# Antibody Fv substitutions against a Chloroflexota MoaD/ThiS family protein

The target was a MoaD/ThiS family protein from Chloroflexota.

Target sequence: MHISVVLYGAARVVIGQPLVEVSFEAPSITLGQLLERMITIYPRARPYLLDETGLLPSYMRVLINNARPDPDATLATTLHHKDQVALLVAVAGGQDRAPGFNPGR

Starting Fv, numbered sequentially along each chain: VH: QVQLVQSGAEVKKPGASVKVSCKASGYTFTDHKIHWVRQAPGQGLEWMGYIFPAIAHTKYHQNFKDRVTMTRDTSISTAYMELSRLRSDDTAVYYCARAPPSDLSGSAFAYWGQGTTVTVSS VL: DIVMSQSPSSLSASVGDRVTITCKSSQSVYLSYTGKNLLAWYQQKPGKSPKLLIYWASNLESGVPDRFSGSGSGTDFTLTISSLQPEDFATYYCQQGKNGVTFGQGTKLEIK

Folding the sequences together gives this model.
Amino acid sequence: MHISVVLYGAARVVIGQPLVEVSFEAPSITLGQLLERMITIYPRARPYLLDETGLLPSYMRVLINNARPDPDATLATTLHHKDQVALLVAVAGGQDRAPGFNPGR
Amino acid sequence: QVQLVQSGAEVKKPGASVKVSCKASGYTFTDHKIHWVRQAPGQGLEWMGYIFPAIAHTKYHQNFKDRVTMTRDTSISTAYMELSRLRSDDTAVYYCARAPPSDLSGSAFAYWGQGTTVTVSS
Amino acid sequence: DIVMSQSPSSLSASVGDRVTITCKSSQSVYLSYTGKNLLAWYQQKPGKSPKLLIYWASNLESGVPDRFSGSGSGTDFTLTISSLQPEDFATYYCQQGKNGVTFGQGTKLEIK
Repeated sequence: MHISVVLYGAARVVIGQPLVEVSFEAPSITLGQLLERMITIYPRARPYLLDETGLLPSYMRVLINNARPDPDATLATTLHHKDQVALLVAVAGGQDRAPGFNPGR
Repeated sequence: QVQLVQSGAEVKKPGASVKVSCKASGYTFTDHKIHWVRQAPGQGLEWMGYIFPAIAHTKYHQNFKDRVTMTRDTSISTAYMELSRLRSDDTAVYYCARAPPSDLSGSAFAYWGQGTTVTVSS
Repeated sequence: DIVMSQSPSSLSASVGDRVTITCKSSQSVYLSYTGKNLLAWYQQKPGKSPKLLIYWASNLESGVPDRFSGSGSGTDFTLTISSLQPEDFATYYCQQGKNGVTFGQGTKLEIK
């Protein structure tokens, strides 16, 4: 199973790539499992992807196949083969680095 | 080794502002949030907020959000806390703090600055 | 804010005693997503910065003696010192990290 992760803003900077392909042996995984794998591969990305409580930070937006996940189950959202996950983190001095990005709104 | 070294003691009058610095070393400054915690004489610990240096994102405790500004200068690995409109009950030791390296939560503090005493007297 | 209440406010004990300090939160500090209780314990000596002893309720920080242990879940937590040493004279604080950060009022431990 393969997930394409598209990176914008500070997430792109810290990871050093605009796109990362991630593979799992399972037929499906959660968004939380994807983020933990990303942190395993890129340990310095941790404070961009998960906050101090292990939830999505207020400065990070996730899109799954260009749609916002269910706000009540964001990290529990199921991902399937060939899903595209966009991770958008604002940089200092910039508010809207990618379409639809709006941290803290 | 991780070190947080703070600026020296300050004496201020009511209504003034104070800006405390916290210089980080022994790690990549932008990789970790810096929290600020104060302690009034004979009192417990009070969390003020944090800054995430990489993106200048801040979160302030409600009690301080009108008067505190947290900033950083990444070129010198230094975080700042500025508290304005000082009152006598702002007399405290001010600490900067950082989570341990293994910390997914980021909310426990393994590394502390030495503290900066701020005295506000009329 | 999540209110953190410690008990007792102070105690006196002898070297070698087993000491327990309790911490109660006004709301659960358990985060089901991570399976962690976001609860820490600190030791502070006069004129010094706090020292982290325990995080995630029961995880011992590196370099902390194993006579210190933490237990509890949800809203009720305990710090235990299994055999009190002279250097354990200090004030102890619990701290929640689930909703902002809040510290308990402290427990002053005096050695008889």

All structures and binding effects described here were computed, not measured.

## Heavy-chain I55W

The CDR-H2 substitution I55W gave a large predicted loss against the starting design. Heavy-chain Ile55 had rested against target Tyr59, Val89 and Val91, whereas the variant could not be placed reliably. Tryptophan was probably too bulky for this hydrophobic patch, and isoleucine stayed.

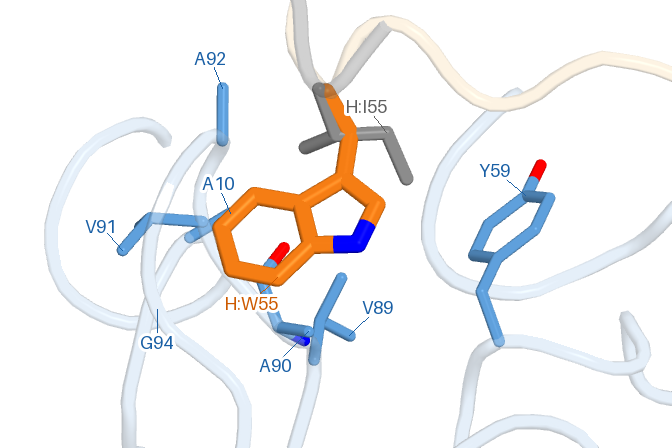
Heavy-chain I55W laid onto the earlier pose near target Tyr59, Val89 and Val91, with the old side chain gray, the new one orange and target residues blue. Dashes in these pictures mark polar contacts in a single prediction; the text follows the consensus of the predictions, so the two can differ.

## Heavy-chain I55L

At the same position, I55L was predicted to improve binding and became the incumbent, the best design so far. Leucine kept target Tyr59 and Val89 but exchanged Val91 for Tyr48. It matches isoleucine in size but branches farther from the backbone, which may have helped it reach both tyrosines.

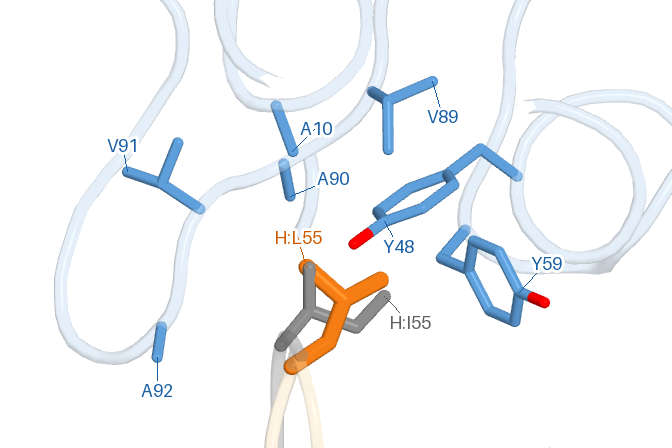
Heavy-chain I55L among target Tyr48, Tyr59, Val89 and Val91.

## Heavy-chain F52R

F52R, in CDR-H2, was predicted to be strongly deleterious and was dropped. The phenylalanine ring had lain against target Pro47, Tyr48 and Tyr59, and with arginine no dependable binding mode emerged. A flexible, charged side chain was probably a poor replacement within this cluster of rings.

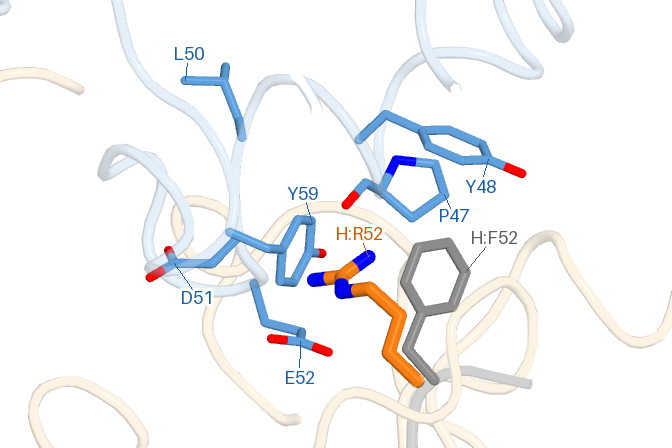
Heavy-chain F52R laid onto the earlier pose beside target Pro47, Tyr48 and Tyr59.

## Heavy-chain L55F and G106Q

The variant combining L55F in CDR-H2 with G106Q in CDR-H3 scored far below the incumbent. Heavy-chain Leu55 had contacted target Tyr48, Tyr59 and Val89, while heavy-chain Gly106 only grazed target Glu52. The variant's position on the target was uncertain. Both substitutions added bulk, so either could have crowded the interface, and neither was kept.

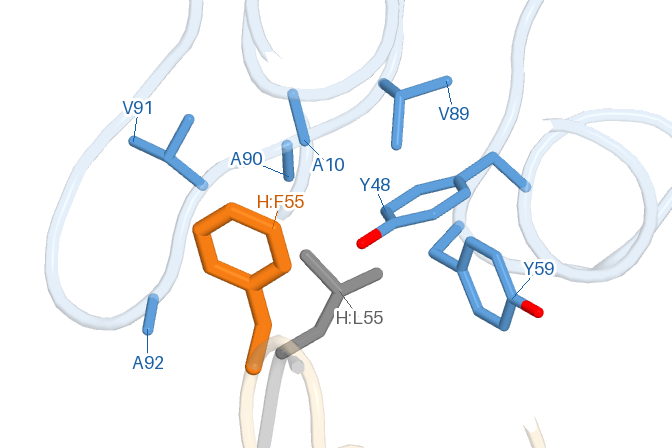
Heavy-chain L55F laid onto the earlier pose near target Tyr48, Tyr59 and Val89.

## Heavy-chain K33P and S107A

Together, K33P in CDR-H1 and S107A in CDR-H3 produced a large predicted loss and were discarded. Heavy-chain Lys33 had formed a salt bridge with target Glu52, and heavy-chain Ser107 had lightly touched target Glu52 and Thr53. No reliable complex was obtained. Proline removed the charge and may have distorted the backbone, while alanine removed a hydroxyl, but their effects could not be separated.

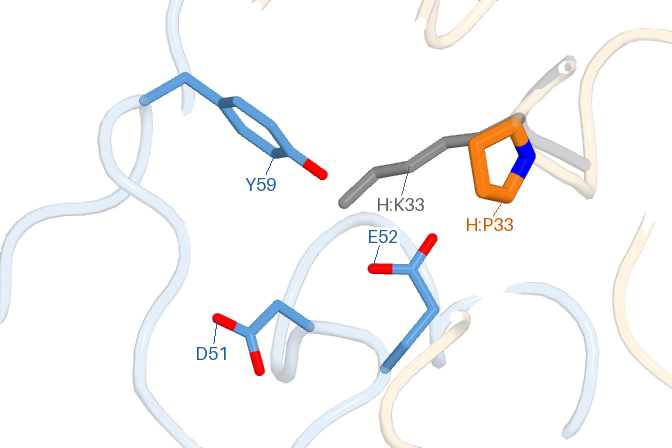
Heavy-chain K33P laid onto the earlier pose near target Asp51, Glu52 and Tyr59.

## Heavy-chain S102E

For S102E in CDR-H3, the predicted effect was strongly negative, so serine stayed. Heavy-chain Ser102 had no persistent target contact, yet the variant lacked a well-defined pose. The contacts did not explain this result.

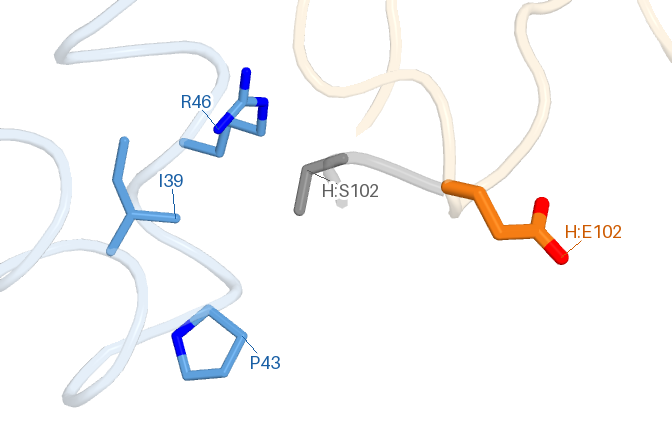
Heavy-chain S102E laid onto the earlier pose with target Ile39, Pro43 and Arg46.

## Heavy-chain K33Y

K33Y in CDR-H1 gave a large predicted gain and joined I55L in the incumbent. Tyrosine gave up the lysine's salt bridge to target Glu52 but still lay against that residue, and it added a hydrogen bond to target Tyr59. Heavy-chain Ser107 also gained a hydrogen bond to target Glu52.

The glutamate therefore did not appear to need a positive partner here. An exposed salt bridge competes with water and often contributes little. A ring tipped with a hydroxyl may have served better by linking two parts of the site while leaving the carboxylate to neutral donors.

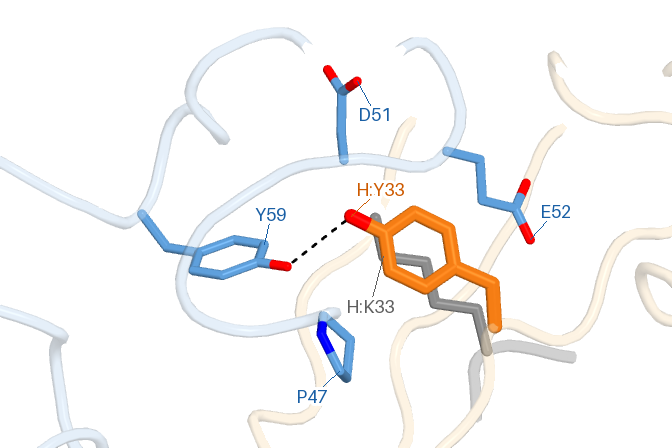
Heavy-chain K33Y with target Pro47, Asp51, Glu52 and Tyr59.

## Light-chain Y33R

In CDR-L1, Y33R was predicted to impair binding severely and was not retained. Light-chain Tyr33 had leaned on target Leu75, and the arginine variant found no trustworthy placement. A charged group probably suited that nonpolar surface poorly.

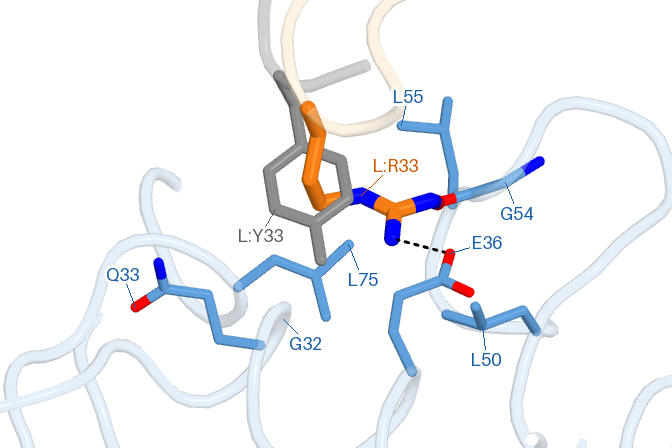
Light-chain Y33R near target Glu36, Leu55 and Leu75.

## Heavy-chain L55I and H57Y

The CDR-H2 pair L55I and H57Y scored above the incumbent, and both were carried forward. Heavy-chain Leu55, which by then contacted target Tyr48 and Tyr59, reverted to an isoleucine touching target Tyr59 and Val89. Heavy-chain Tyr57 preserved the histidine's hydrogen bond to target Ser58 and its packing against target Tyr59.

The larger ring might have covered that tyrosine better, or the preference at heavy-chain position 55 might have changed with its surroundings. Neither substitution was tested alone in this background, so the gain belonged to the pair.

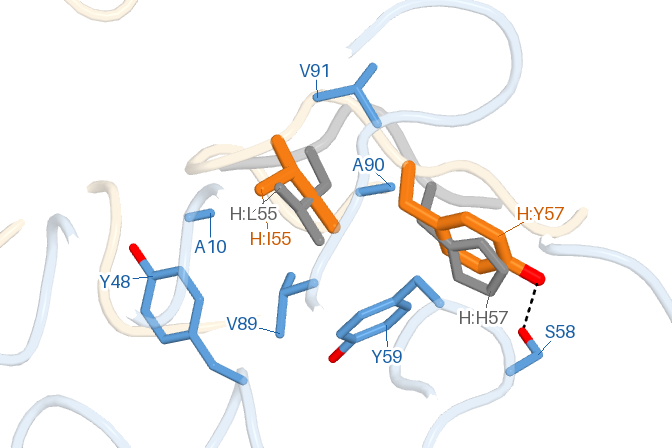
Heavy-chain L55I and H57Y with target Tyr48, Ser58, Tyr59 and Val89.

## Heavy-chain T30Y

T30Y in CDR-H1 brought a large predicted loss and was set aside. Threonine and tyrosine alike only skimmed target Arg44 and Tyr48, but the Fv shifted. New hydrogen bonds joined heavy-chain Asp31 to target Tyr48 and heavy-chain Tyr50 to target Glu52. Meanwhile, that glutamate lost its hydrogen bonds with heavy-chain His35, Gly106 and Ser107. The new contacts apparently could not compensate for this network.

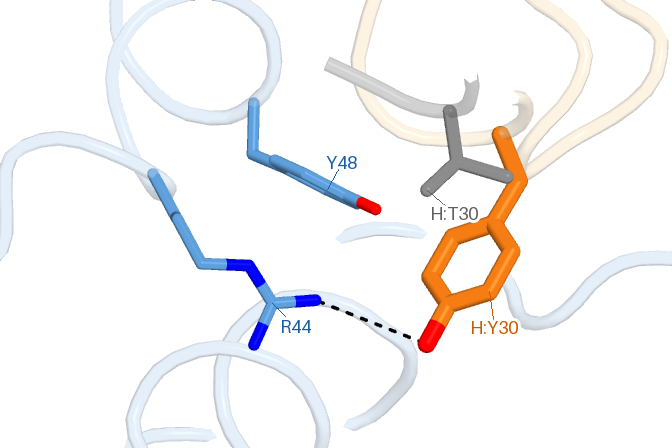
Heavy-chain T30Y beside target Arg44 and Tyr48.

## Light-chain L31F

The CDR-L1 substitution L31F was predicted to be strongly deleterious, leaving the incumbent unchanged. Leucine had contacted target Thr53 and Leu55, whereas phenylalanine kept only Leu55. The pose moved, and heavy-chain Leu104 came away from target Arg46. The larger, rigid ring may have been unable to fit where the branched side chain had sat.

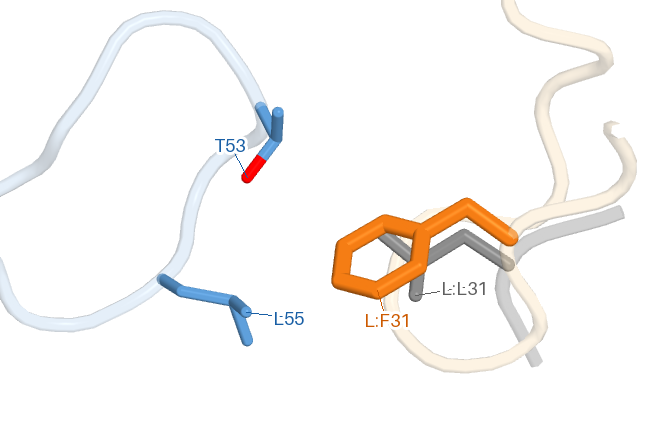
Light-chain L31F beside target Thr53 and Leu55.

## Heavy-chain S105G

S105G in CDR-H3 was predicted to be neutral and was not adopted. Both serine and glycine made only glancing contact with target Glu52, suggesting that this hydroxyl contributed little to the interface.

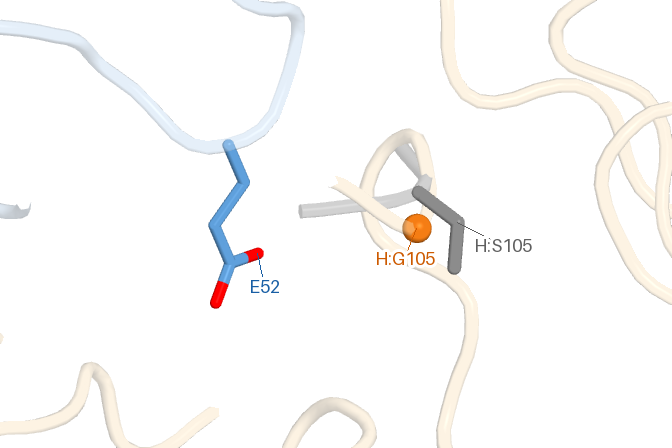
Heavy-chain S105G near target Glu52.

## Heavy-chain A54V and A99R

Combining A54V in CDR-H2 with A99R in CDR-H3 had a strongly negative predicted effect, and both alanines stayed. Heavy-chain Ala54 had sat against target Tyr48, and heavy-chain Ala99 had just reached target Glu52. The variant had no convincing pose, despite the positive charge introduced near the glutamate. Either larger side chain might have lacked room.

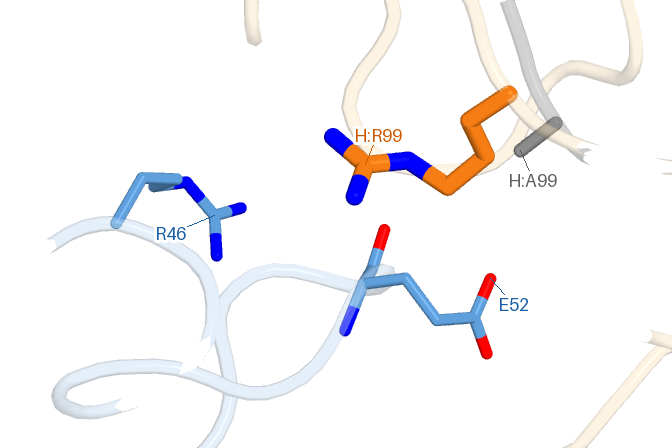
Heavy-chain A99R with target Arg46 and Glu52.

## Light-chain Y33V

Y33V in CDR-L1 scored about level with the incumbent, which was retained. Valine contacted target Leu55 and Leu75, as tyrosine did at this stage. Set beside the arginine result, this suggested that the position needed nonpolar contact more than an aromatic ring. Heavy-chain Leu104 lost its contact with target Arg46 at no evident net cost, so that loss alone probably did not explain light-chain L31F.

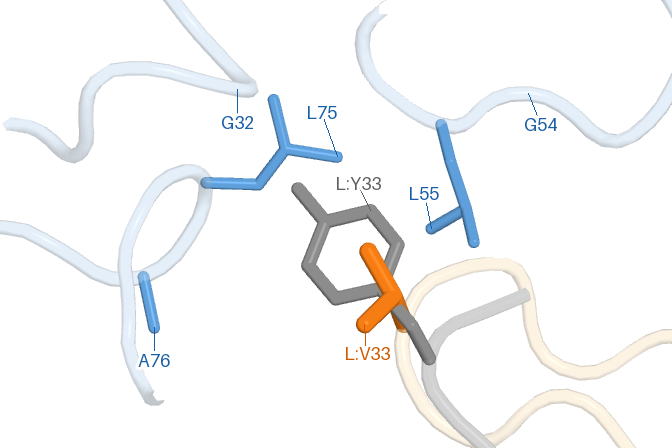
Light-chain Y33V near target Leu55, Leu75 and Ala76.

## Heavy-chain Y57H and light-chain G97D

Heavy-chain Y57H in CDR-H2 and light-chain G97D in CDR-L3 were jointly predicted to impair binding greatly, and were dropped. The tyrosine had engaged target Ser58 and Tyr59, while the glycine had brushed target Thr53. The variant's binding mode was unresolved. Histidine had supported a defined complex earlier, which cast suspicion on the aspartate, perhaps through crowding or repulsion by target Glu52, but no variant isolated it.

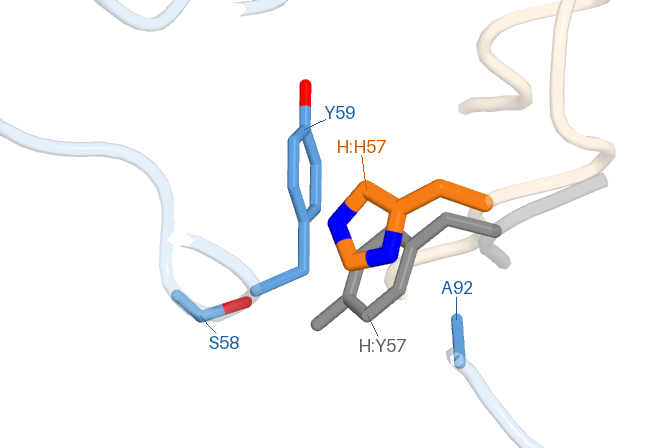
Heavy-chain Y57H with target Ser58, Tyr59 and Ala92.

## Heavy-chain L104D and S107T

The CDR-H3 substitutions L104D and S107T gave a large predicted loss and were not kept. Heavy-chain Asp104 replaced the leucine's packing against target Arg46 with a backbone hydrogen bond. Heavy-chain Thr107 touched target Glu52 without the serine's hydrogen bond.

As the Fv shifted, the glutamate also lost its bonds to heavy-chain His35 and Gly106 and engaged heavy-chain Tyr50 instead. The resemblance to heavy-chain T30Y suggested that this rearrangement was costly, though either substitution could have caused it.

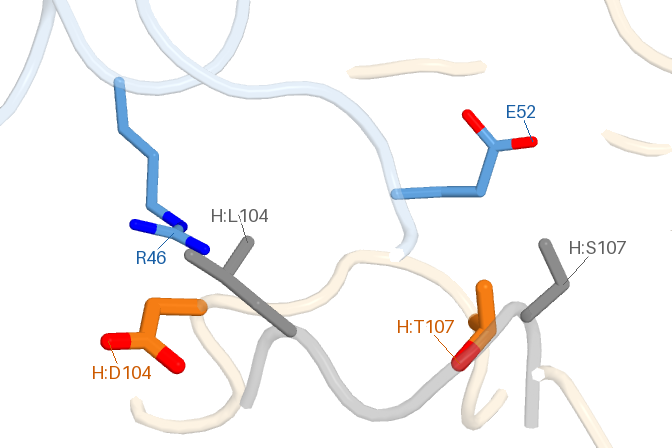
Heavy-chain L104D and S107T with target Arg46 and Glu52.

## The final design

The best design carried heavy-chain K33Y and H57Y, with position 55 back at isoleucine, and scored far above the start in predicted binding.

Final Fv: VH: QVQLVQSGAEVKKPGASVKVSCKASGYTFTDHYIHWVRQAPGQGLEWMGYIFPAIAYTKYHQNFKDRVTMTRDTSISTAYMELSRLRSDDTAVYYCARAPPSDLSGSAFAYWGQGTTVTVSS VL: DIVMSQSPSSLSASVGDRVTITCKSSQSVYLSYTGKNLLAWYQQKPGKSPKLLIYWASNLESGVPDRFSGSGSGTDFTLTISSLQPEDFATYYCQQGKNGVTFGQGTKLEIK

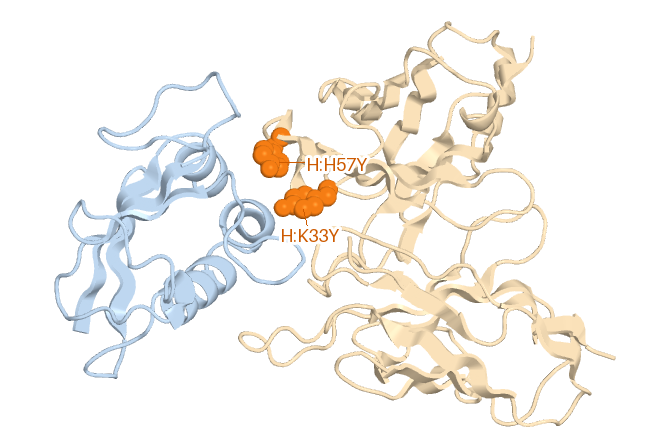
The whole final complex, with the target pale blue, the binder pale orange and the heavy-chain K33Y and H57Y side chains as orange spheres.

## What the predictions favored

The confidently modelled final interface favored aromatic and hydrophobic side chains around target Pro47, Tyr48 and Tyr59. Heavy-chain Phe52 lay across this cluster, and heavy-chain Tyr33 and Tyr57 combined packing with hydrogen bonds to target Tyr59 and Ser58, respectively. Heavy-chain position 55 suited isoleucine or leucine, beside the small Ala54.

At target Glu52, the predictions favored hydrogen bonds from heavy-chain His35 and Ser107, plus a backbone-to-backbone bond with Gly106. Heavy-chain Asp31 supplied a salt bridge to target Arg44. Light-chain Leu31, Tyr33 and Leu38 covered the patch formed by target Thr53, Leu55 and Leu75, where valine could stand in for the tyrosine.

The predictions argued against arginine at heavy-chain 52 or light-chain 33, and against glutamate at heavy-chain 102. They also disfavored large rings at heavy-chain 30 and 55 or light-chain 31, and changes that pulled the Fv away from its hydrogen bonds with target Glu52.